An arginine reaches out from a loop near the end of the target, a DUF721 domain-containing protein from Burkholderiales. Its positive charge marks one edge of a site that runs across a proline and a leucine on the strands to a helical stretch rich in hydrophobic side chains.

Target sequence: MIPLEQAVRASTVLSAITQRVAQSQQLLQLTLPLLPPTLRDQVAAGPLDDGVWCVLVNNPAASSKLRQLAPTLLQALQSSGQPVASLRIKVRQHAAG

The starting design is a 63-residue minibinder that meets this surface mainly with its second and third helices.

Starting sequence: SPLEKKALREFPKALKKLPPDGAEKLSKFFLGTMEYVDSSDMPQEAKDETYRELLKVFKKVTN

Computed backbone of the complex, before any changes:
Amino acid sequence: MIPLEQAVRASTVLSAITQRVAQSQQLLQLTLPLLPPTLRDQVAAGPLDDGVWCVLVNNPAASSKLRQLAPTLLQALQSSGQPVASLRIKVRQHAAG
Amino acid sequence: SPLEKKALREFPKALKKLPPDGAEKLSKFFLGTMEYVDSSDMPQEAKDETYRELLKVFKKVTN
């Protein structure tokens, strides 16, 4: 029996995913204060690949609101030095539950 | 994917073998990893490799 962190570090695959998840969660945390409070519960961090950050939303209404905010979010992330060139918004097939 | 289904079956079994703090850490890790994989455009072979590695982690943290 070994600690979770040690087991994950032994896996090249899981370590790489853990790093990408952590990066994406950091992006989400930087954007949360810029979101209306009611939207904050509707968004989750998705993949970050080649400067494209995917943000997951629970429904199409949340997608529309987030799309309106996307230029502001992108500028804030870039001003923080984050390697993000664009946002992609995907509606979750299944709400977090 | 048969490996995804197996990971989903084995996850709650691994949780039952852990104390509450270990179960919380494993739960956050597993669910975060699965959502990342689900939302990614990676090929199915890469997804399956991830599921195999998750299954190895379940054994390591419970044995």

Each round makes one or two edits to the best design so far. All the structures and outcomes here are computed, with each design judged at its modelled interface and nothing measured in a lab.

## Round 1: E35S/L54F

What happens when the binder takes a small serine and a bulky phenylalanine, in E35S/L54F?

Prediction: The design scores below the start, and both edits are dropped. Binder E35 lies against target L56 and forms a salt bridge with R92, the loop arginine, while serine holds neither contact. On helix 3, phenylalanine meets target L14 just as leucine does. This round alone cannot say which edit is responsible.

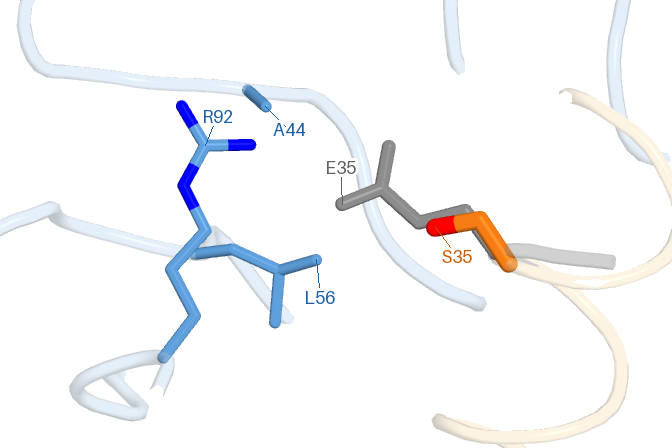
E35S near target A44, L56 and R92, with the old side chain in gray, the new one in orange and target residues in blue. Throughout, dashed lines are the polar contacts of just the one model drawn; the text goes by what most predictions agree on, which may be fewer bonds.

## Round 2: E35R

Does it matter if E35R reverses the charge at that helix 2 position?

Prediction: The score hardly moves. Arginine still rests on target L56, but it puts a positive charge beside target R92, and binder S40 gains contact with target P47. The salt bridge appears dispensable, or the extra packing may offset its loss. E35 stays.

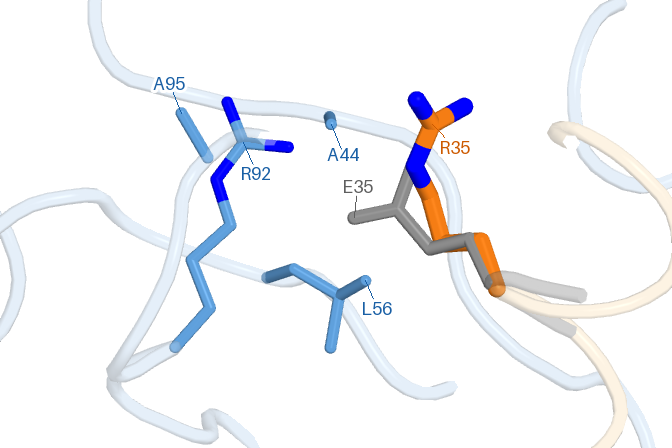
E35R beside target A44, L56 and R92.

## Round 3: E4K/G32N

How does E4K/G32N fare, with a charge swap on helix 1 and a new side chain on helix 2?

Prediction: Modelled affinity rises, making this the best design so far. Binder position 4 has no lasting contact with the target in either form. At position 32, asparagine reaches target V21, which glycine leaves untouched. That added packing is a plausible cause, as is replacing a flexible glycine within a helix, but the edits are not tested separately. Both carry forward.

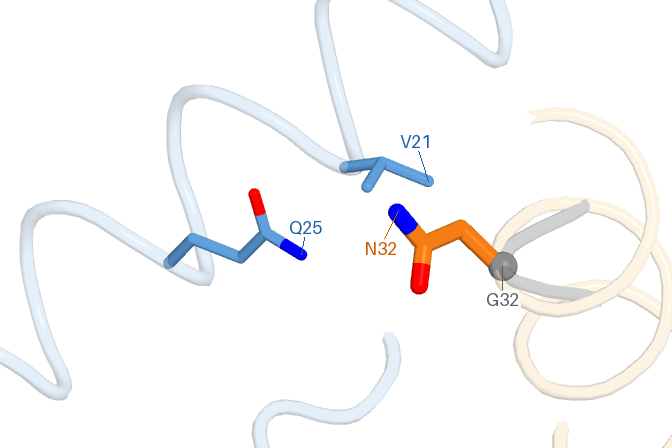
G32N with target V21 and Q25.

## Round 4: L26V/N63Y

What comes of L26V/N63Y, which shortens a helix 2 side chain and ends the binder with an aromatic ring?

Prediction: Computed binding is weaker, so neither edit is kept. Binder V26 sits against target L4, which leucine only grazes. At the binder's tip, tyrosine leans on target M1, but the backbone hydrogen bond between N63 and M1 disappears. The cost could lie in that bond or in valine's poorer fit to helices.

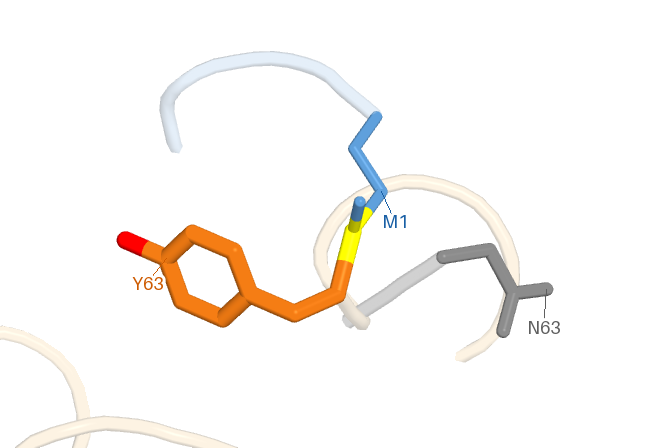
N63Y next to target M1.

## Round 5: S40E/E49A

What if S40E/E49A adds a negative charge to the binder's loop and removes one from helix 3?

Prediction: Expected affinity falls sharply, and the pair is discarded. Alanine gives up the contact that binder E49 makes with target V13. Position 40 shifts from skimming target P47 to skimming K90 and Q93. Binder Y36 gains a hydrogen bond to target R20, but binder S39 loses its backbone hydrogen bond to target K90. This suggests a disturbed fit along the strands, though either edit could contribute.

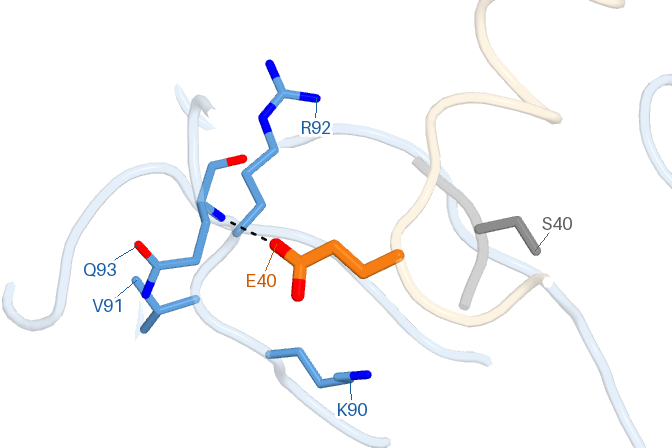
S40E near target K90, V91, R92 and Q93, with the old binder laid onto the new pose.

## Round 6: K6E

Does K6E, a charge reversal on helix 1, make a difference?

Prediction: The design scores level with the best so far. Neither lysine nor glutamate makes a steady contact with the target from here, which probably explains the indifference. The binder keeps K6.

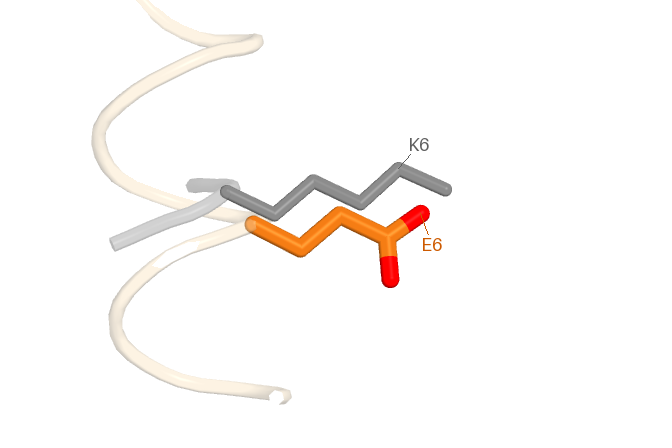
K6E, with no target residue close enough to be drawn.

## Round 7: E35Q/Y36V

How does helix 2 respond to E35Q/Y36V, which neutralizes an acid and trades a ring for a branched side chain?

Prediction: Modelled binding is far weaker, and the edits are left behind. Binder Y36 spans target I17, R20, V21 and P47, linking the helical part of the site to the strands. Valine reaches only I17, which binder T33 now also contacts. Glutamine at 35 stays on target L56 without the salt bridge to R92. Since round 2 gives up that bridge at no clear cost, the missing ring is the likelier cause.

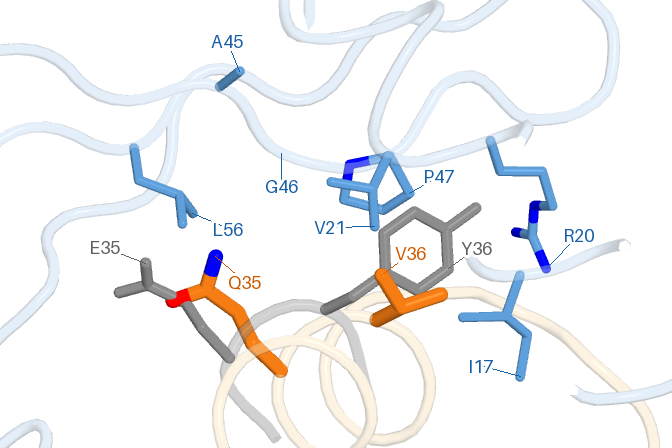
E35Q/Y36V among target I17, R20, V21, P47 and L56.

## Round 8: S39Y

What does S39Y do by placing a large aromatic side chain at the end of helix 2?

Prediction: Computed binding is stronger, and this becomes the best design so far. Tyrosine preserves serine's contacts with target P47 and L56 and its backbone hydrogen bond to K90. It also lies against target K90 and R92 and hydrogen bonds to the backbone of Q93. Nearby, binder Y36 gains a hydrogen bond to the backbone of target L48.

This edit comes alone, so the gain belongs to it. Lysine and arginine have long hydrocarbon stems beneath their charges, and a ring with a polar tip seems well suited to covering them while reaching the backbone beyond.

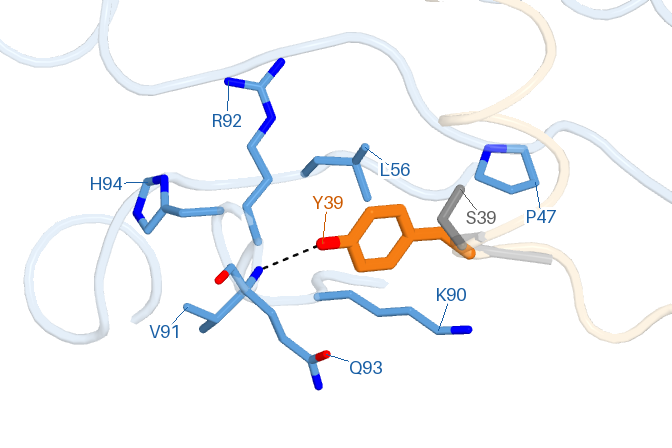
S39Y with target P47, L56, K90, R92 and Q93.

## Round 9: E35A/L54D

Where does E35A/L54D lead, taking an acid off helix 2 and putting one on helix 3?

Prediction: It scores below the best design so far and is set aside. Alanine loses target L56 and R92, while aspartate only brushes target L14. Binder Y39 also stops packing against target K90, although binder Y36 picks up target G46 and binder T50 picks up target V13. A charge beside hydrophobic L14 is probably unfavorable, but its effect is not isolated.

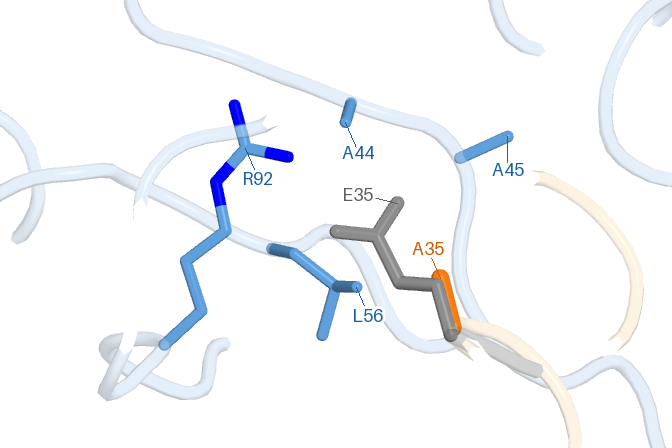
E35A near target A44, A45, L56 and R92.

## Round 10: K60Y

What is the effect of K60Y, near the end of helix 3?

Prediction: Expected affinity is about the same, so K60 remains. Tyrosine retains the backbone hydrogen bond with target I2 and the contact with target A7. Packing against I2 is lost, while binder E49 gains contact with target V13. A bond between backbones needs no particular side chain, which may explain the tolerance.

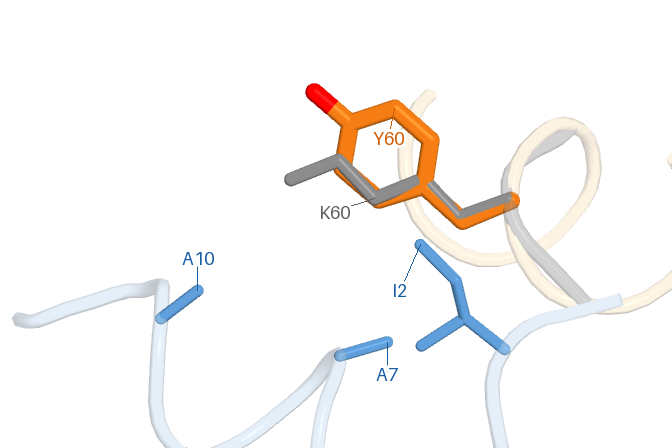
K60Y beside target I2, A7 and A10.

## Round 11: E35S/E53L

What happens when E35S/E53L replaces two of the binder's interface glutamates at once?

Prediction: Modelled binding is essentially unchanged, and the pair is not adopted. Serine loses the bridge to target R92 and only grazes L56, and binder Y39 no longer packs against target K90. Leucine at 53 stays on target V13 and L14 but cannot hydrogen bond to S11. With E35S tolerated here, L54F becomes the likelier culprit in round 1, although the surrounding design differs.

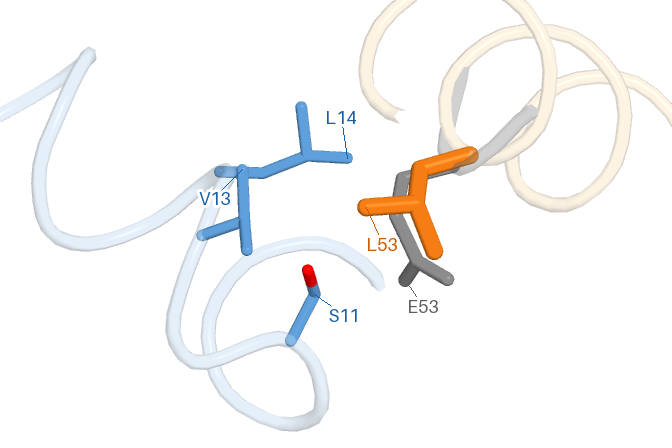
E53L with target S11, V13 and L14.

## Round 12: Y36G/V37M

How does the design fare with Y36G/V37M, which removes one helix 2 side chain and lengthens its neighbor?

Prediction: Computed affinity falls steeply, and both edits are rejected. Glycine keeps only a faint touch on target V21, losing tyrosine's broad packing and its hydrogen bond to target L48. Methionine, like valine before it, merely skims target I17. The losses spread, as binder E35 leaves target L56 and R92 and binder Y39 loses its backbone bond to target K90. Together with round 7, this suggests that Y36 seats the whole stretch of helix.

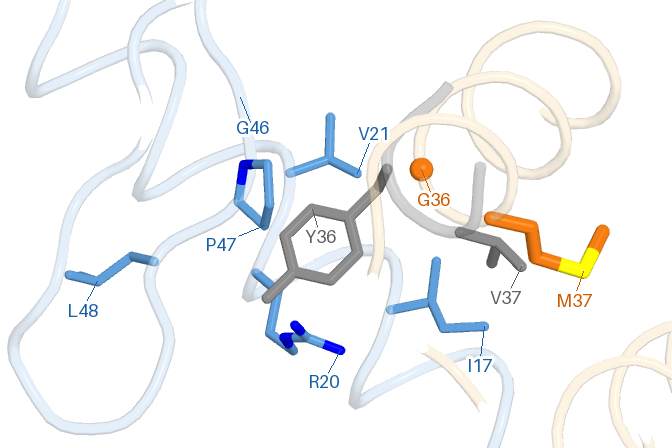
Y36G/V37M among target I17, R20, V21, P47 and L48.

## Round 13: Y39T/E53L

What follows from Y39T/E53L, pairing a small polar residue on helix 2 with leucine on helix 3?

Prediction: Expected binding is weaker, so the pair goes no further. Threonine holds target P47, L56 and the backbone bond to K90, but lacks the ring's contacts with K90, R92 and Q93. Binder Y36 loses its bond to target L48, and binder D41 its salt bridge with target K90. Leucine again gives up the bond to target S11. Given rounds 8 and 11, Y39T is the more probable cause.

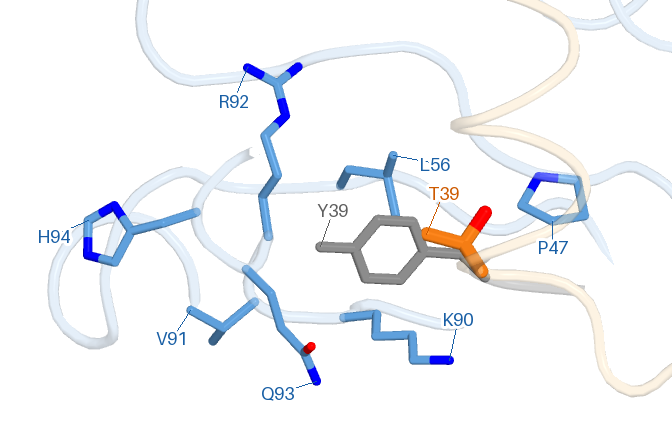
Y39T with target P47, L56, K90, R92 and Q93.

## Round 14: L18I

Does L18I, which moves a side chain's branch point in a binder loop, change anything?

Prediction: The score stays about where it was. Leucine has no stable contact with the target, and isoleucine only just reaches target M1, apparently too lightly to matter. The binder retains L18.

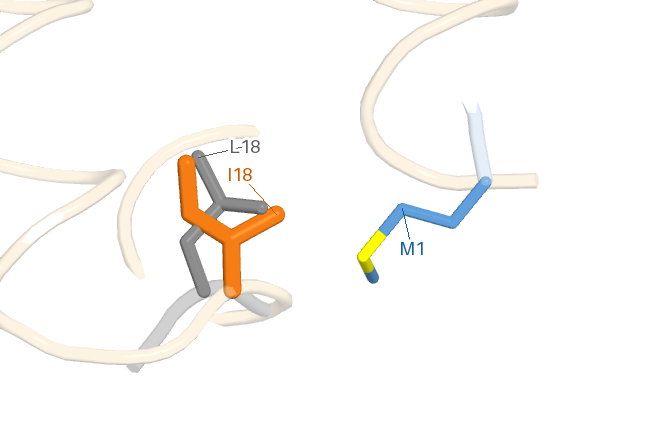
L18I near target M1.

## Round 15: E53L

What does E53L do by itself?

Prediction: Modelled affinity holds steady, and E53 stays. Leucine covers target V13 and L14 as glutamate does, without the hydrogen bond to target S11. That bond may be worth little, or a more hydrophobic side chain may compensate. The result strengthens the case that Y39T causes the drop in round 13.

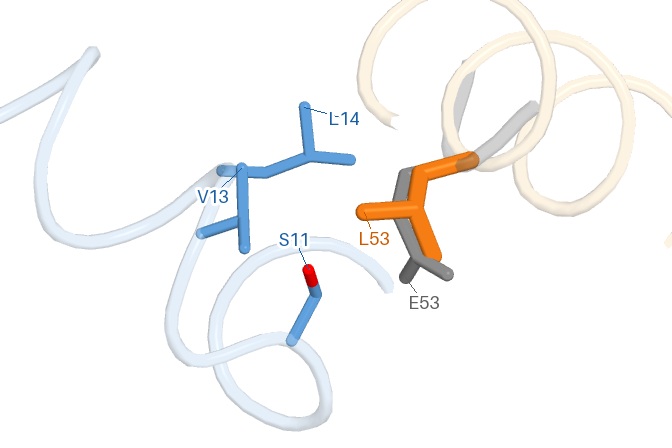
E53L beside target S11, V13 and L14.

## Round 16: V57A

What if V57A trims a hydrophobic side chain on helix 3?

Prediction: The design scores on a par with the best so far, which keeps V57. Valine nestles against target A7 and L14, whereas alanine hardly reaches either. The thinner contact has no clear cost, suggesting that this position plays a supporting role.

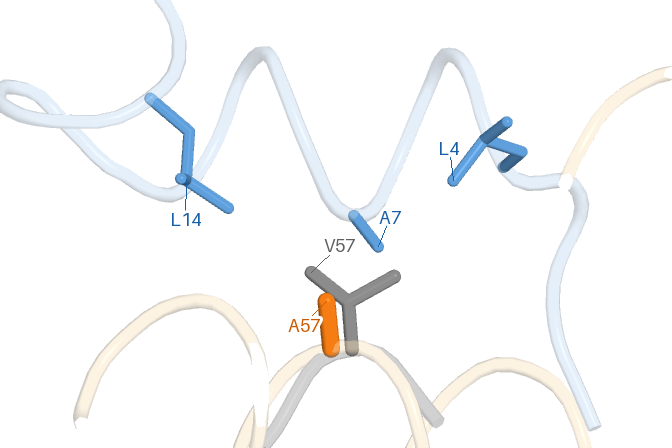
V57A with target L4, A7 and L14.

## Round 17: K25H

How does K25H, a change from lysine to histidine on helix 2, play out?

Prediction: Computed binding is much the same. Binder K25 forms a salt bridge with target E5, while histidine rests against target L4 instead. The exchange of a charge pair for packing looks roughly even, and the edit is not carried forward.

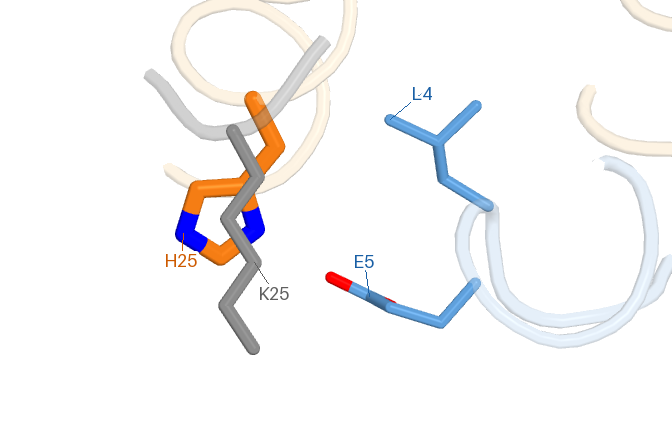
K25H next to target L4 and E5.

## Round 18: E35D

What happens when E35D keeps the negative charge but shortens the side chain by one carbon?

Prediction: Expected affinity falls, and E35 is retained. Aspartate still touches target L56 and still pairs with target R92, so the contacts do not explain the result. Length alone is an unlikely answer, since serine is tolerated in round 11. Aspartate's low preference for helices is one possibility.

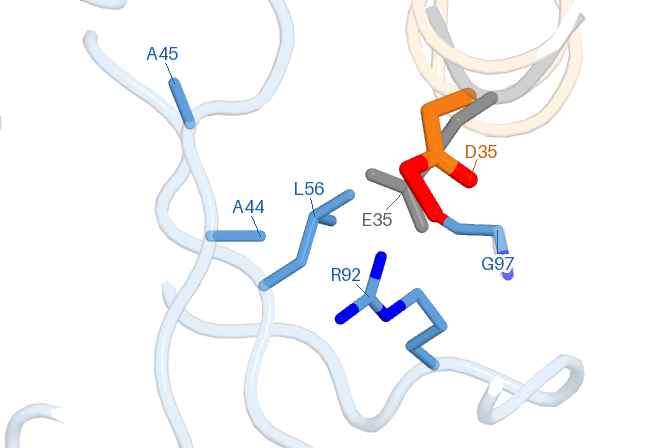
E35D near target A44, A45, L56 and R92.

## The resulting design

The best design overall comes from round 8 and carries E4K/G32N/S39Y. It scores far above the start, and its interface is predicted with confidence.

Final sequence: SPLKKKALREFPKALKKLPPDGAEKLSKFFLNTMEYVDYSDMPQEAKDETYRELLKVFKKVTN

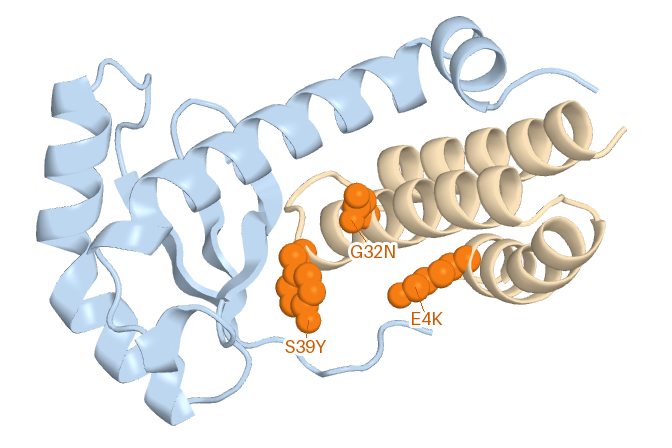
The whole final complex, with the target in pale blue, the binder in pale orange and the side chains of E4K/G32N/S39Y as orange spheres.

## What this target wants from a binder

The predictions favor two tyrosines on binder helix 2. Y36 spans target I17, R20, V21 and P47, while Y39 covers target P47, L56, K90 and R92, and each hydrogen bonds to the target's backbone. Binder N32 adds contact with target V21, though its benefit is seen only alongside E4K.

Along the target's helical stretch, binder F29, L54, V57 and V61 cover target L4, A7, V8 and L14. Leucine looks preferable at 54, where designs with phenylalanine or aspartate score lower, each with a second edit present. F29 and V61 are untested. Binder positions 25, 53, 57 and 60 each accept a substitution without clear gain or loss, and position 35 can do without its salt bridge.

The predictions argue against shrinking either tyrosine or placing aspartate at 35. They also disfavor the paired edits that cost the binder its backbone hydrogen bonds to target K90 or M1. Above all, they favor broad aromatic packing where helix 2 crosses the target's strands.